# Shaping an antibody interface, residue by residue

The target is a bacterial dinitrogenase iron-molybdenum cofactor biosynthesis domain-containing protein.

Target sequence: MKIAITAETSQGLDSQVAQHFGHAPYFILVDIEDGAVTATRDIANPFAEAHQPGEIPEFIRQQNAEVMLSGGMGGRAIEFFTQAGIKTATGATGTVRESLEKYLGGTLVAAAPCAESVAHGHG

Starting antibody, each chain numbered sequentially: VH: DVQLQESGPGLVKPSQSLSLTCSVTGYSINKFQLLNWIRQFPGNKLEWMGYILQSGKVYYNPSLKNRVSITRDTSKNQFFLKLNSVTAEDTARYYCTRTYENDNYWGQGTLVTVSA VL: DIVMTQSQKFMSTSVGDRVSITCKASQNVGLGLAWYQQKPGQSPKLLIYSATNRATGVPDRFTGSGSGTDFTLTINNMKSEDLADYFCQQNTPNYATFGAGTKLELK

Backbone model:
Amino acid sequence: MKIAITAETSQGLDSQVAQHFGHAPYFILVDIEDGAVTATRDIANPFAEAHQPGEIPEFIRQQNAEVMLSGGMGGRAIEFFTQAGIKTATGATGTVRESLEKYLGGTLVAAAPCAESVAHGHG
Amino acid sequence: DVQLQESGPGLVKPSQSLSLTCSVTGYSINKFQLLNWIRQFPGNKLEWMGYILQSGKVYYNPSLKNRVSITRDTSKNQFFLKLNSVTAEDTARYYCTRTYENDNYWGQGTLVTVSA
Amino acid sequence: DIVMTQSQKFMSTSVGDRVSITCKASQNVGLGLAWYQQKPGQSPKLLIYSATNRATGVPDRFTGSGSGTDFTLTINNMKSEDLADYFCQQNTPNYATFGAGTKLELK
């Protein structure tokens, strides 16, 4: 499984999760098999300062991520990932490591692509 | 097969500490997962007590803060519950649990009675 | 504190019925809700996680629905082995709380 996480720094699993998907300076790509991390890759966000709608979600899709985790994520990004078959979750806090454990343990809230989720905005 | 088994004293005196061990077989506790303690009171009410992460970080039920600690020993594949200053209201069946993705495992539970 | 309310403590039902058990959260919990089944003398068993997803080995007659504050567990074509206590549980990243439970009984 390949999971992408927004990050404030480039320190792999020890990076702090970024709270804003569109302005995250980094993404951490993590490969996980049977509860064990098999690889990590830190990527600078080329669109952190300025971007057009869909540029950041398309960048993430091009990394072959199956899941996108963030502190917060707007409805347009969630809709893009849903259409691309990429699972999303918001409410991540603390380190990338901690957020991965919470996601895999089922305590990190999954983002919903329903009308209610769009109506409430973002997360 | 993943199995969890609770162990510890079944009777504890008021004001003392309750200490339990969860022994895990079939899966390493040093992987990404949530390892919980949950108790069930007489009358079937369930209460989540806390969980421990692979990093060793712990989250507790705020209603139990300052009385509860959860620790682990990865070399023995065990994690532990300590509850301080117990009263008769802490009489319950105590479960350890493991959650990873769509899998959720519970121990059989162990009854702990707090009585003079 | 997030309080989970299951307003019916008992529900009478018959084999073959469609049964709906409700759970209300005191705050918006998004999709962060699970349902557990507990039969007499057994440990609780996870049925539904993330409001709508069936856990491993759970029959498809069990469905979860809802988001935010209002959630429903539905059992289609109720079977005798489904007579049990049912608990909802919210989990946010840092803690969890359970509902008081709903007991299904035969009429």

All structures and binding effects here are computed predictions that experiments would still have to confirm.

## VH CDR1 and its neighbours

Q: What happens with VH Phe32Tyr, VL Gly32Ser and VL Thr92Gly?

A: The modelled interaction gets weaker than in the starting design, which remains the reference. VH Phe32 packs against target Ile32, Gly35, Val37 and a helix spanning Arg97 to Leu104. Tyrosine adds a hydrogen bond to Arg97 but loses the Ile32 and Gly35 packing. Both VL positions only graze the target, and no single replacement can be blamed.

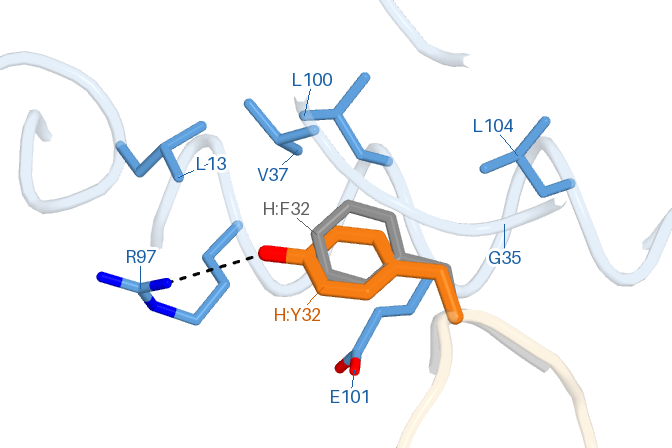
VH Phe32Tyr near target Gly35, Val37 and Arg97, with the old side chain gray, the new one orange and target residues blue. In every panel, a dashed line is a polar contact in that particular model; the text follows the consensus of the predictions, so the two can differ.

Q: What if VH Phe32Tyr comes with VH Leu34Phe and VL Gly30Ser?

A: The modelled interaction gets much weaker, and the mutant has no reliable placement. VH Leu34 rests against target Gly105 and Thr107, where a rigid ring may not fit. VL Gly30 has no lasting contact to lose.

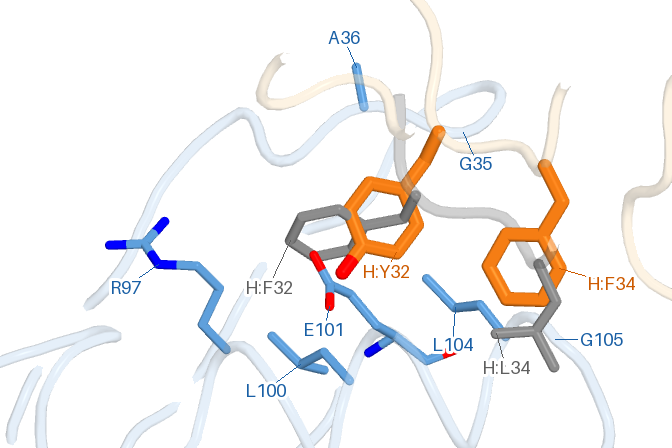
VH Phe32Tyr and Leu34Phe near target Gly35, Leu104 and Gly105.

Q: How do VH Phe32Val, Ser55Asn and Tyr100Met fare?

A: They make the modelled interaction much weaker, leaving the pose uncertain. VH Ser55 only brushes the target, but both replaced rings pack against target Gly35 and Leu104. Valine and methionine may be poor substitutes for those broad surfaces.

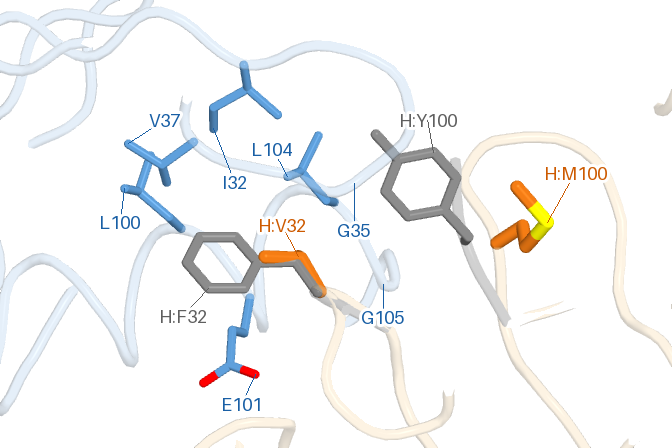
VH Phe32Val and Tyr100Met, overlaid on the reference pose, near target Gly35, Val37 and Leu104.

## The CDR3 loops

Q: What does reversing a charge with VH Glu101Arg do?

A: The modelled interaction stays about the same, so the reference stands. Arginine keeps the packing and backbone hydrogen bond with target Leu104 and also reaches Met1. Neither charge seems to offer an advantage here.

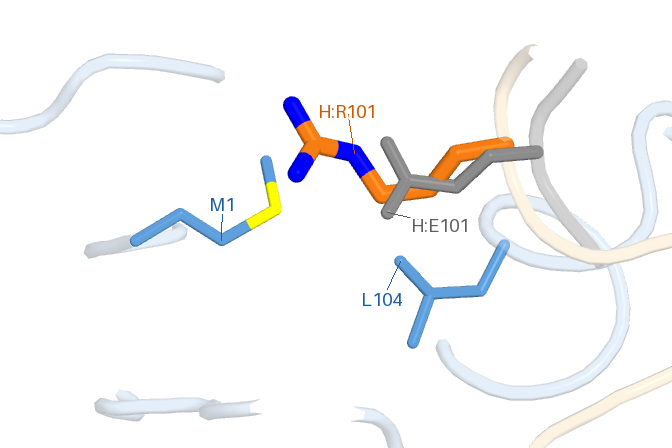
VH Glu101Arg beside target Met1 and Leu104.

Q: And VH Tyr100Ser on its own?

A: The modelled interaction gets much weaker, with no dependable pose. Tyrosine hydrogen-bonds to the backbone of target Gly35 and packs against Gly35 and Leu104. Serine also has a hydroxyl, but is probably too short to do either job.

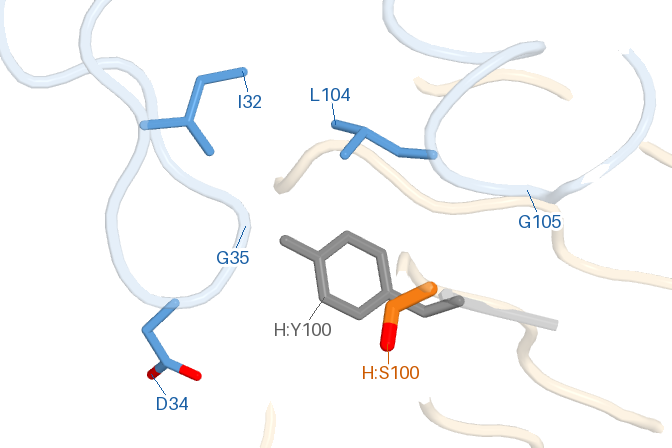
VH Tyr100Ser near target Asp34, Gly35 and Leu104.

Q: What follows from VH Thr99Asp, VL Gly30Asn and VL Asn91Lys?

A: The modelled interaction gets stronger, and this mutant becomes the reference. VH 99 still packs against target Gly105, VL 91 still meets Thr107, and VL 30 still lacks a stable contact. These unchanged contacts do not explain the gain.

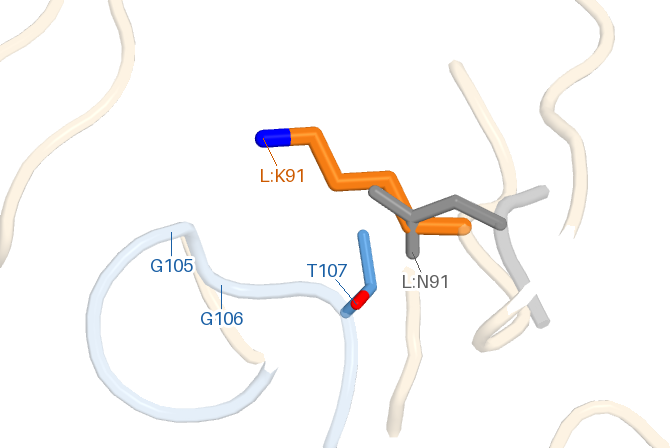
VL Asn91Lys beside target Gly105, Gly106 and Thr107.

## Along the target helix and the following loop

Q: What do VH Phe32Tyr, Leu34Ala and Asp99Val do together?

A: The modelled interaction gets stronger, and all three enter the reference. VH Tyr32 keeps most of phenylalanine's contacts, though not target Arg97. VH Ala34 gives up target Thr107 but, like VH Val99, lies against Gly105.

Nearby, VH Tyr51 now packs on target Thr107 and VH Ser55 hydrogen-bonds to target Glu101, while some other contacts fade. Small nonpolar residues may let the antibody settle differently around the glycine, although their individual effects are unresolved.

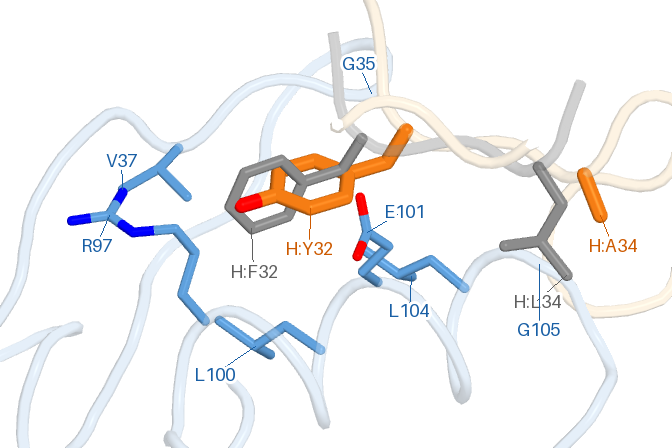
VH Phe32Tyr and Leu34Ala near target Val37, Leu104 and Gly105.

Q: What about VH Ser55Ile, VH Tyr100Phe and VL Val29Trp?

A: The modelled interaction becomes much weaker, and no convincing pose emerges. The VH replacements remove hydroxyls that bond to target Glu101 and Gly35, respectively. VL Val29 hardly reaches the target, but tryptophan could distort its loop. Any of these might contribute.

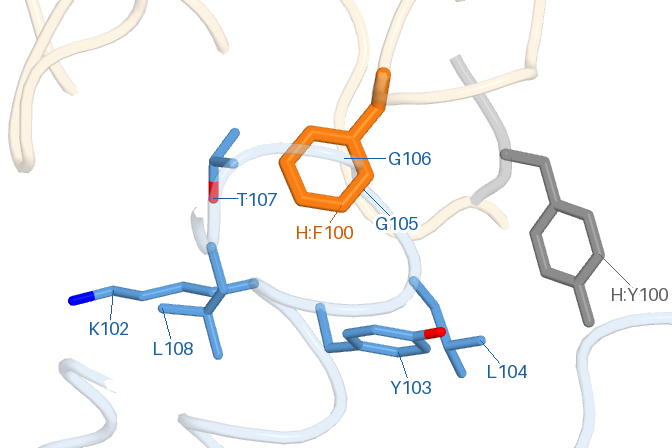
VH Tyr100Phe, overlaid on the reference pose, near target Tyr103, Leu104 and Gly105.

Q: How does the antibody respond to VH Leu53Ala, VL Asn30Thr and VL Thr92Ser?

A: Its modelled interaction gets much weaker and its placement becomes unreliable. Both VL residues only skim the target, whereas VH Leu53 packs against target Glu101. Losing that cover over the helix is a plausible, unproven cause.

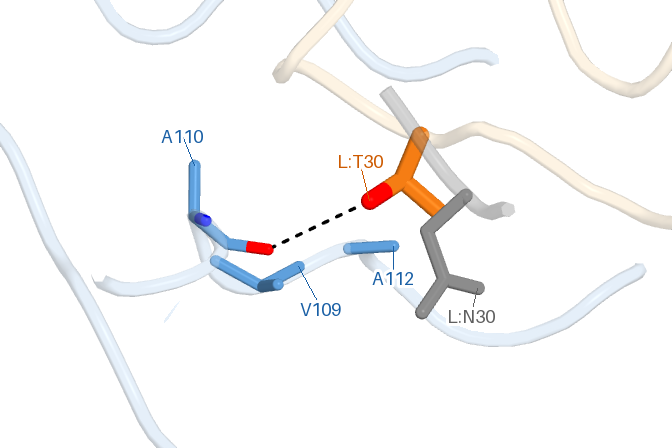
VL Asn30Thr near target Val109, Ala110 and Ala112.

Q: What comes of VH Glu101Leu alone?

A: The modelled interaction gets stronger, making this the new reference. Glutamate touches target Met1 and Tyr103 and hydrogen-bonds to the latter. Leucine gives up that bond, keeps both contacts and the backbone bond to Leu104, and adds packing against Leu104. This largely nonpolar patch appears to suit leucine better than a charged group, which is costly to bury.

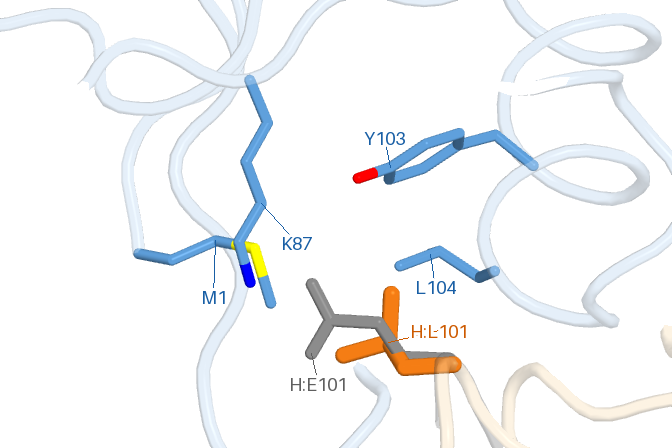
VH Glu101Leu among target Met1, Tyr103 and Leu104.

Q: Where do VH Tyr32Gln, Ser55Trp and Asn102Ser lead?

A: To a much weaker modelled interaction, without a trustworthy pose. Glutamine removes the ring lying against target Val37 and Leu104, and tryptophan puts bulk where serine bonds to target Glu101. Either seems a likelier cause than replacing VH Asn102, which scarcely touches target Lys87.

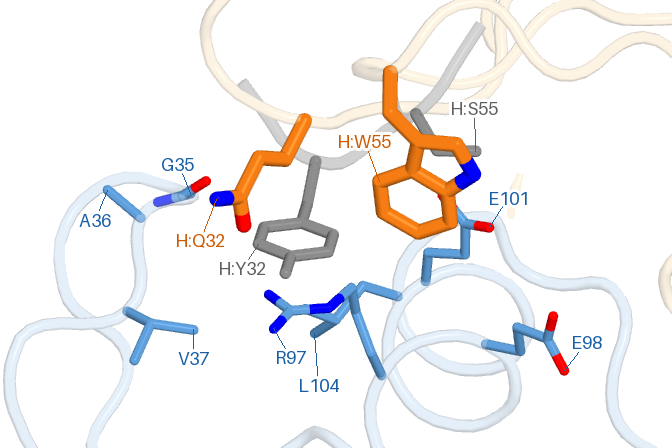
VH Tyr32Gln and Ser55Trp, overlaid on the reference pose, near target Val37, Glu101 and Leu104.

## VH CDR3 and its surroundings

Q: What is the effect of VH Leu101Arg, VL Gly32Asn and VL Lys91Asn?

A: The modelled interaction gets weaker, and the reference is kept. Arginine loses packing with target Tyr103 and brings positive charge near target Lys87, which may outweigh the new contact between VL Asn32 and target Val109. Either residue at VL 91 bonds to the backbone of target Gly106.

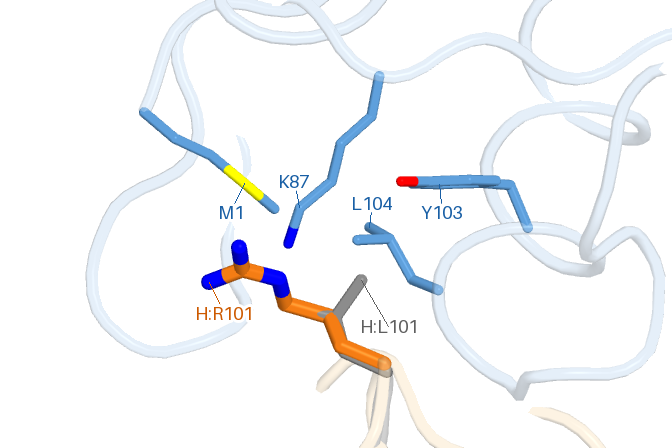
VH Leu101Arg near target Met1, Lys87, Tyr103 and Leu104.

Q: What happens with VH Asn104Glu?

A: The modelled interaction is essentially unchanged, and the replacement is not kept. Neither residue holds a steady target contact. Elsewhere, VH Tyr51 gains a hydrogen bond to target Thr107, while VL Lys91 loses its bond to Gly106.

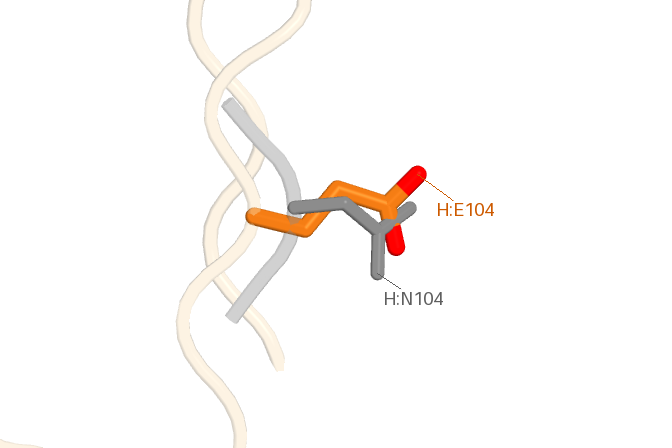
VH Asn104Glu, with no target residue close enough to draw.

Q: And with VH Val99Leu?

A: The modelled interaction gets weaker, so valine stays. Leucine extends the packing from target Gly105 to Gly106, and VL Lys91 loses its bond there. That bond also disappears harmlessly in the previous mutant, so crowding by the longer side chain may be the better explanation.

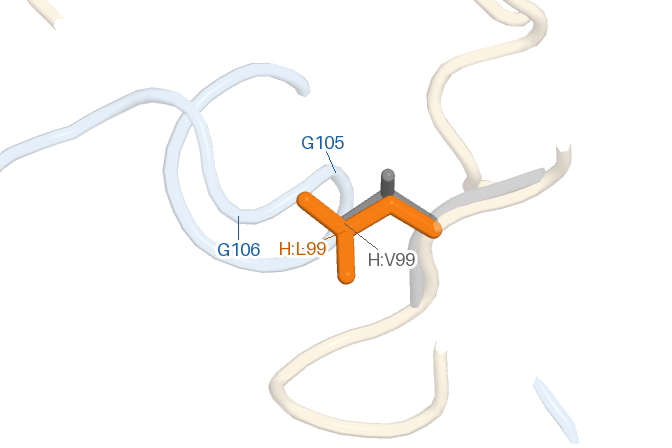
VH Val99Leu against target Gly105 and Gly106.

Q: How do VH Tyr32Lys, Ser55Ile and Leu101Ile compare with the reference?

A: The modelled interaction gets much weaker. VH Lys32 forms a salt bridge with target Glu101, and VH Ile55 packs along the helix. However, the aromatic ring and serine's side-chain hydrogen bond are gone, and VH Ile101 misses target Tyr103. The new contacts apparently cannot compensate.

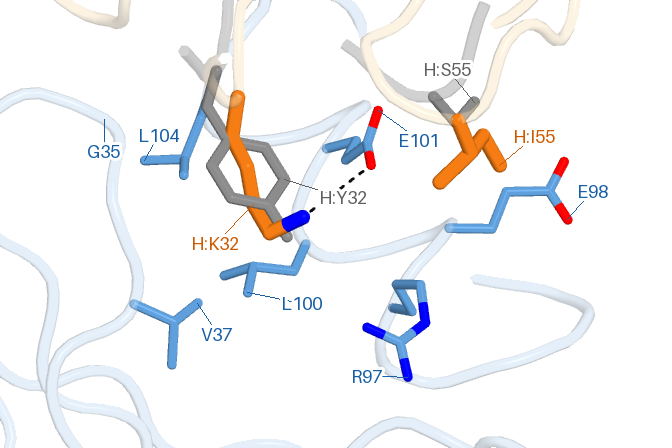
VH Tyr32Lys and Ser55Ile near target Val37, Arg97, Glu98 and Glu101.

Q: What does VH Asn102His change?

A: The modelled interaction holds about level, and the reference stays. Histidine loses asparagine's marginal contact with target Lys87, and the VL Lys91 bond to target Gly106 drops out, suggesting that neither is essential.

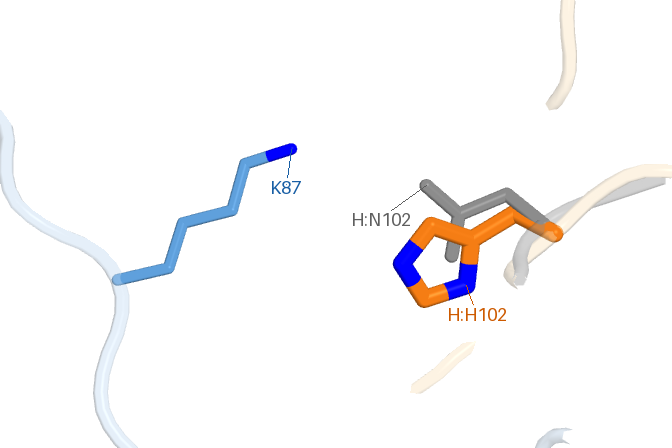
VH Asn102His near target Lys87.

## The whole interface

The best design carries VH Phe32Tyr, Leu34Ala, Thr99Val (by way of aspartate) and Glu101Leu, plus VL Gly30Asn and Asn91Lys. Its modelled interaction is much stronger than the starting design's, and its interface is confidently predicted.

Final sequence: VH: DVQLQESGPGLVKPSQSLSLTCSVTGYSINKYQALNWIRQFPGNKLEWMGYILQSGKVYYNPSLKNRVSITRDTSKNQFFLKLNSVTAEDTARYYCTRVYLNDNYWGQGTLVTVSA VL: DIVMTQSQKFMSTSVGDRVSITCKASQNVNLGLAWYQQKPGQSPKLLIYSATNRATGVPDRFTGSGSGTDFTLTINNMKSEDLADYFCQQKTPNYATFGAGTKLELK

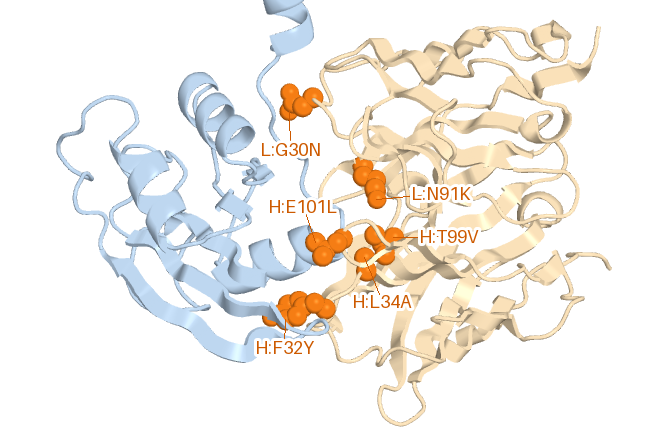
The whole final complex, with the target pale blue, the antibody pale orange and side chains that differ from the start as orange spheres.

The predictions favor an aromatic ring at VH 32 and tyrosine at VH 100, both against target Gly35 and Leu104, and leucine at VH 101 against target Met1, Tyr103 and Leu104. Opposite target Gly105, they favor compact side chains: alanine at VH 34 and valine at VH 99.

Around this core, the best design keeps salt bridges from VH Lys31 to target Asp34 and from VH Lys57 to target Glu98, neither tested by replacement. VH Leu53 and Ser55 hold target Glu101, and VH Tyr59 bonds to target Lys102.

Single replacements argue against shrinking VH 100, enlarging VH 99 to leucine or leaving a charge at VH 101. Combined mutants suggest, less firmly, avoiding nonaromatic residues at VH 32, bulk at VH 34 or 55, and trimming VH 53.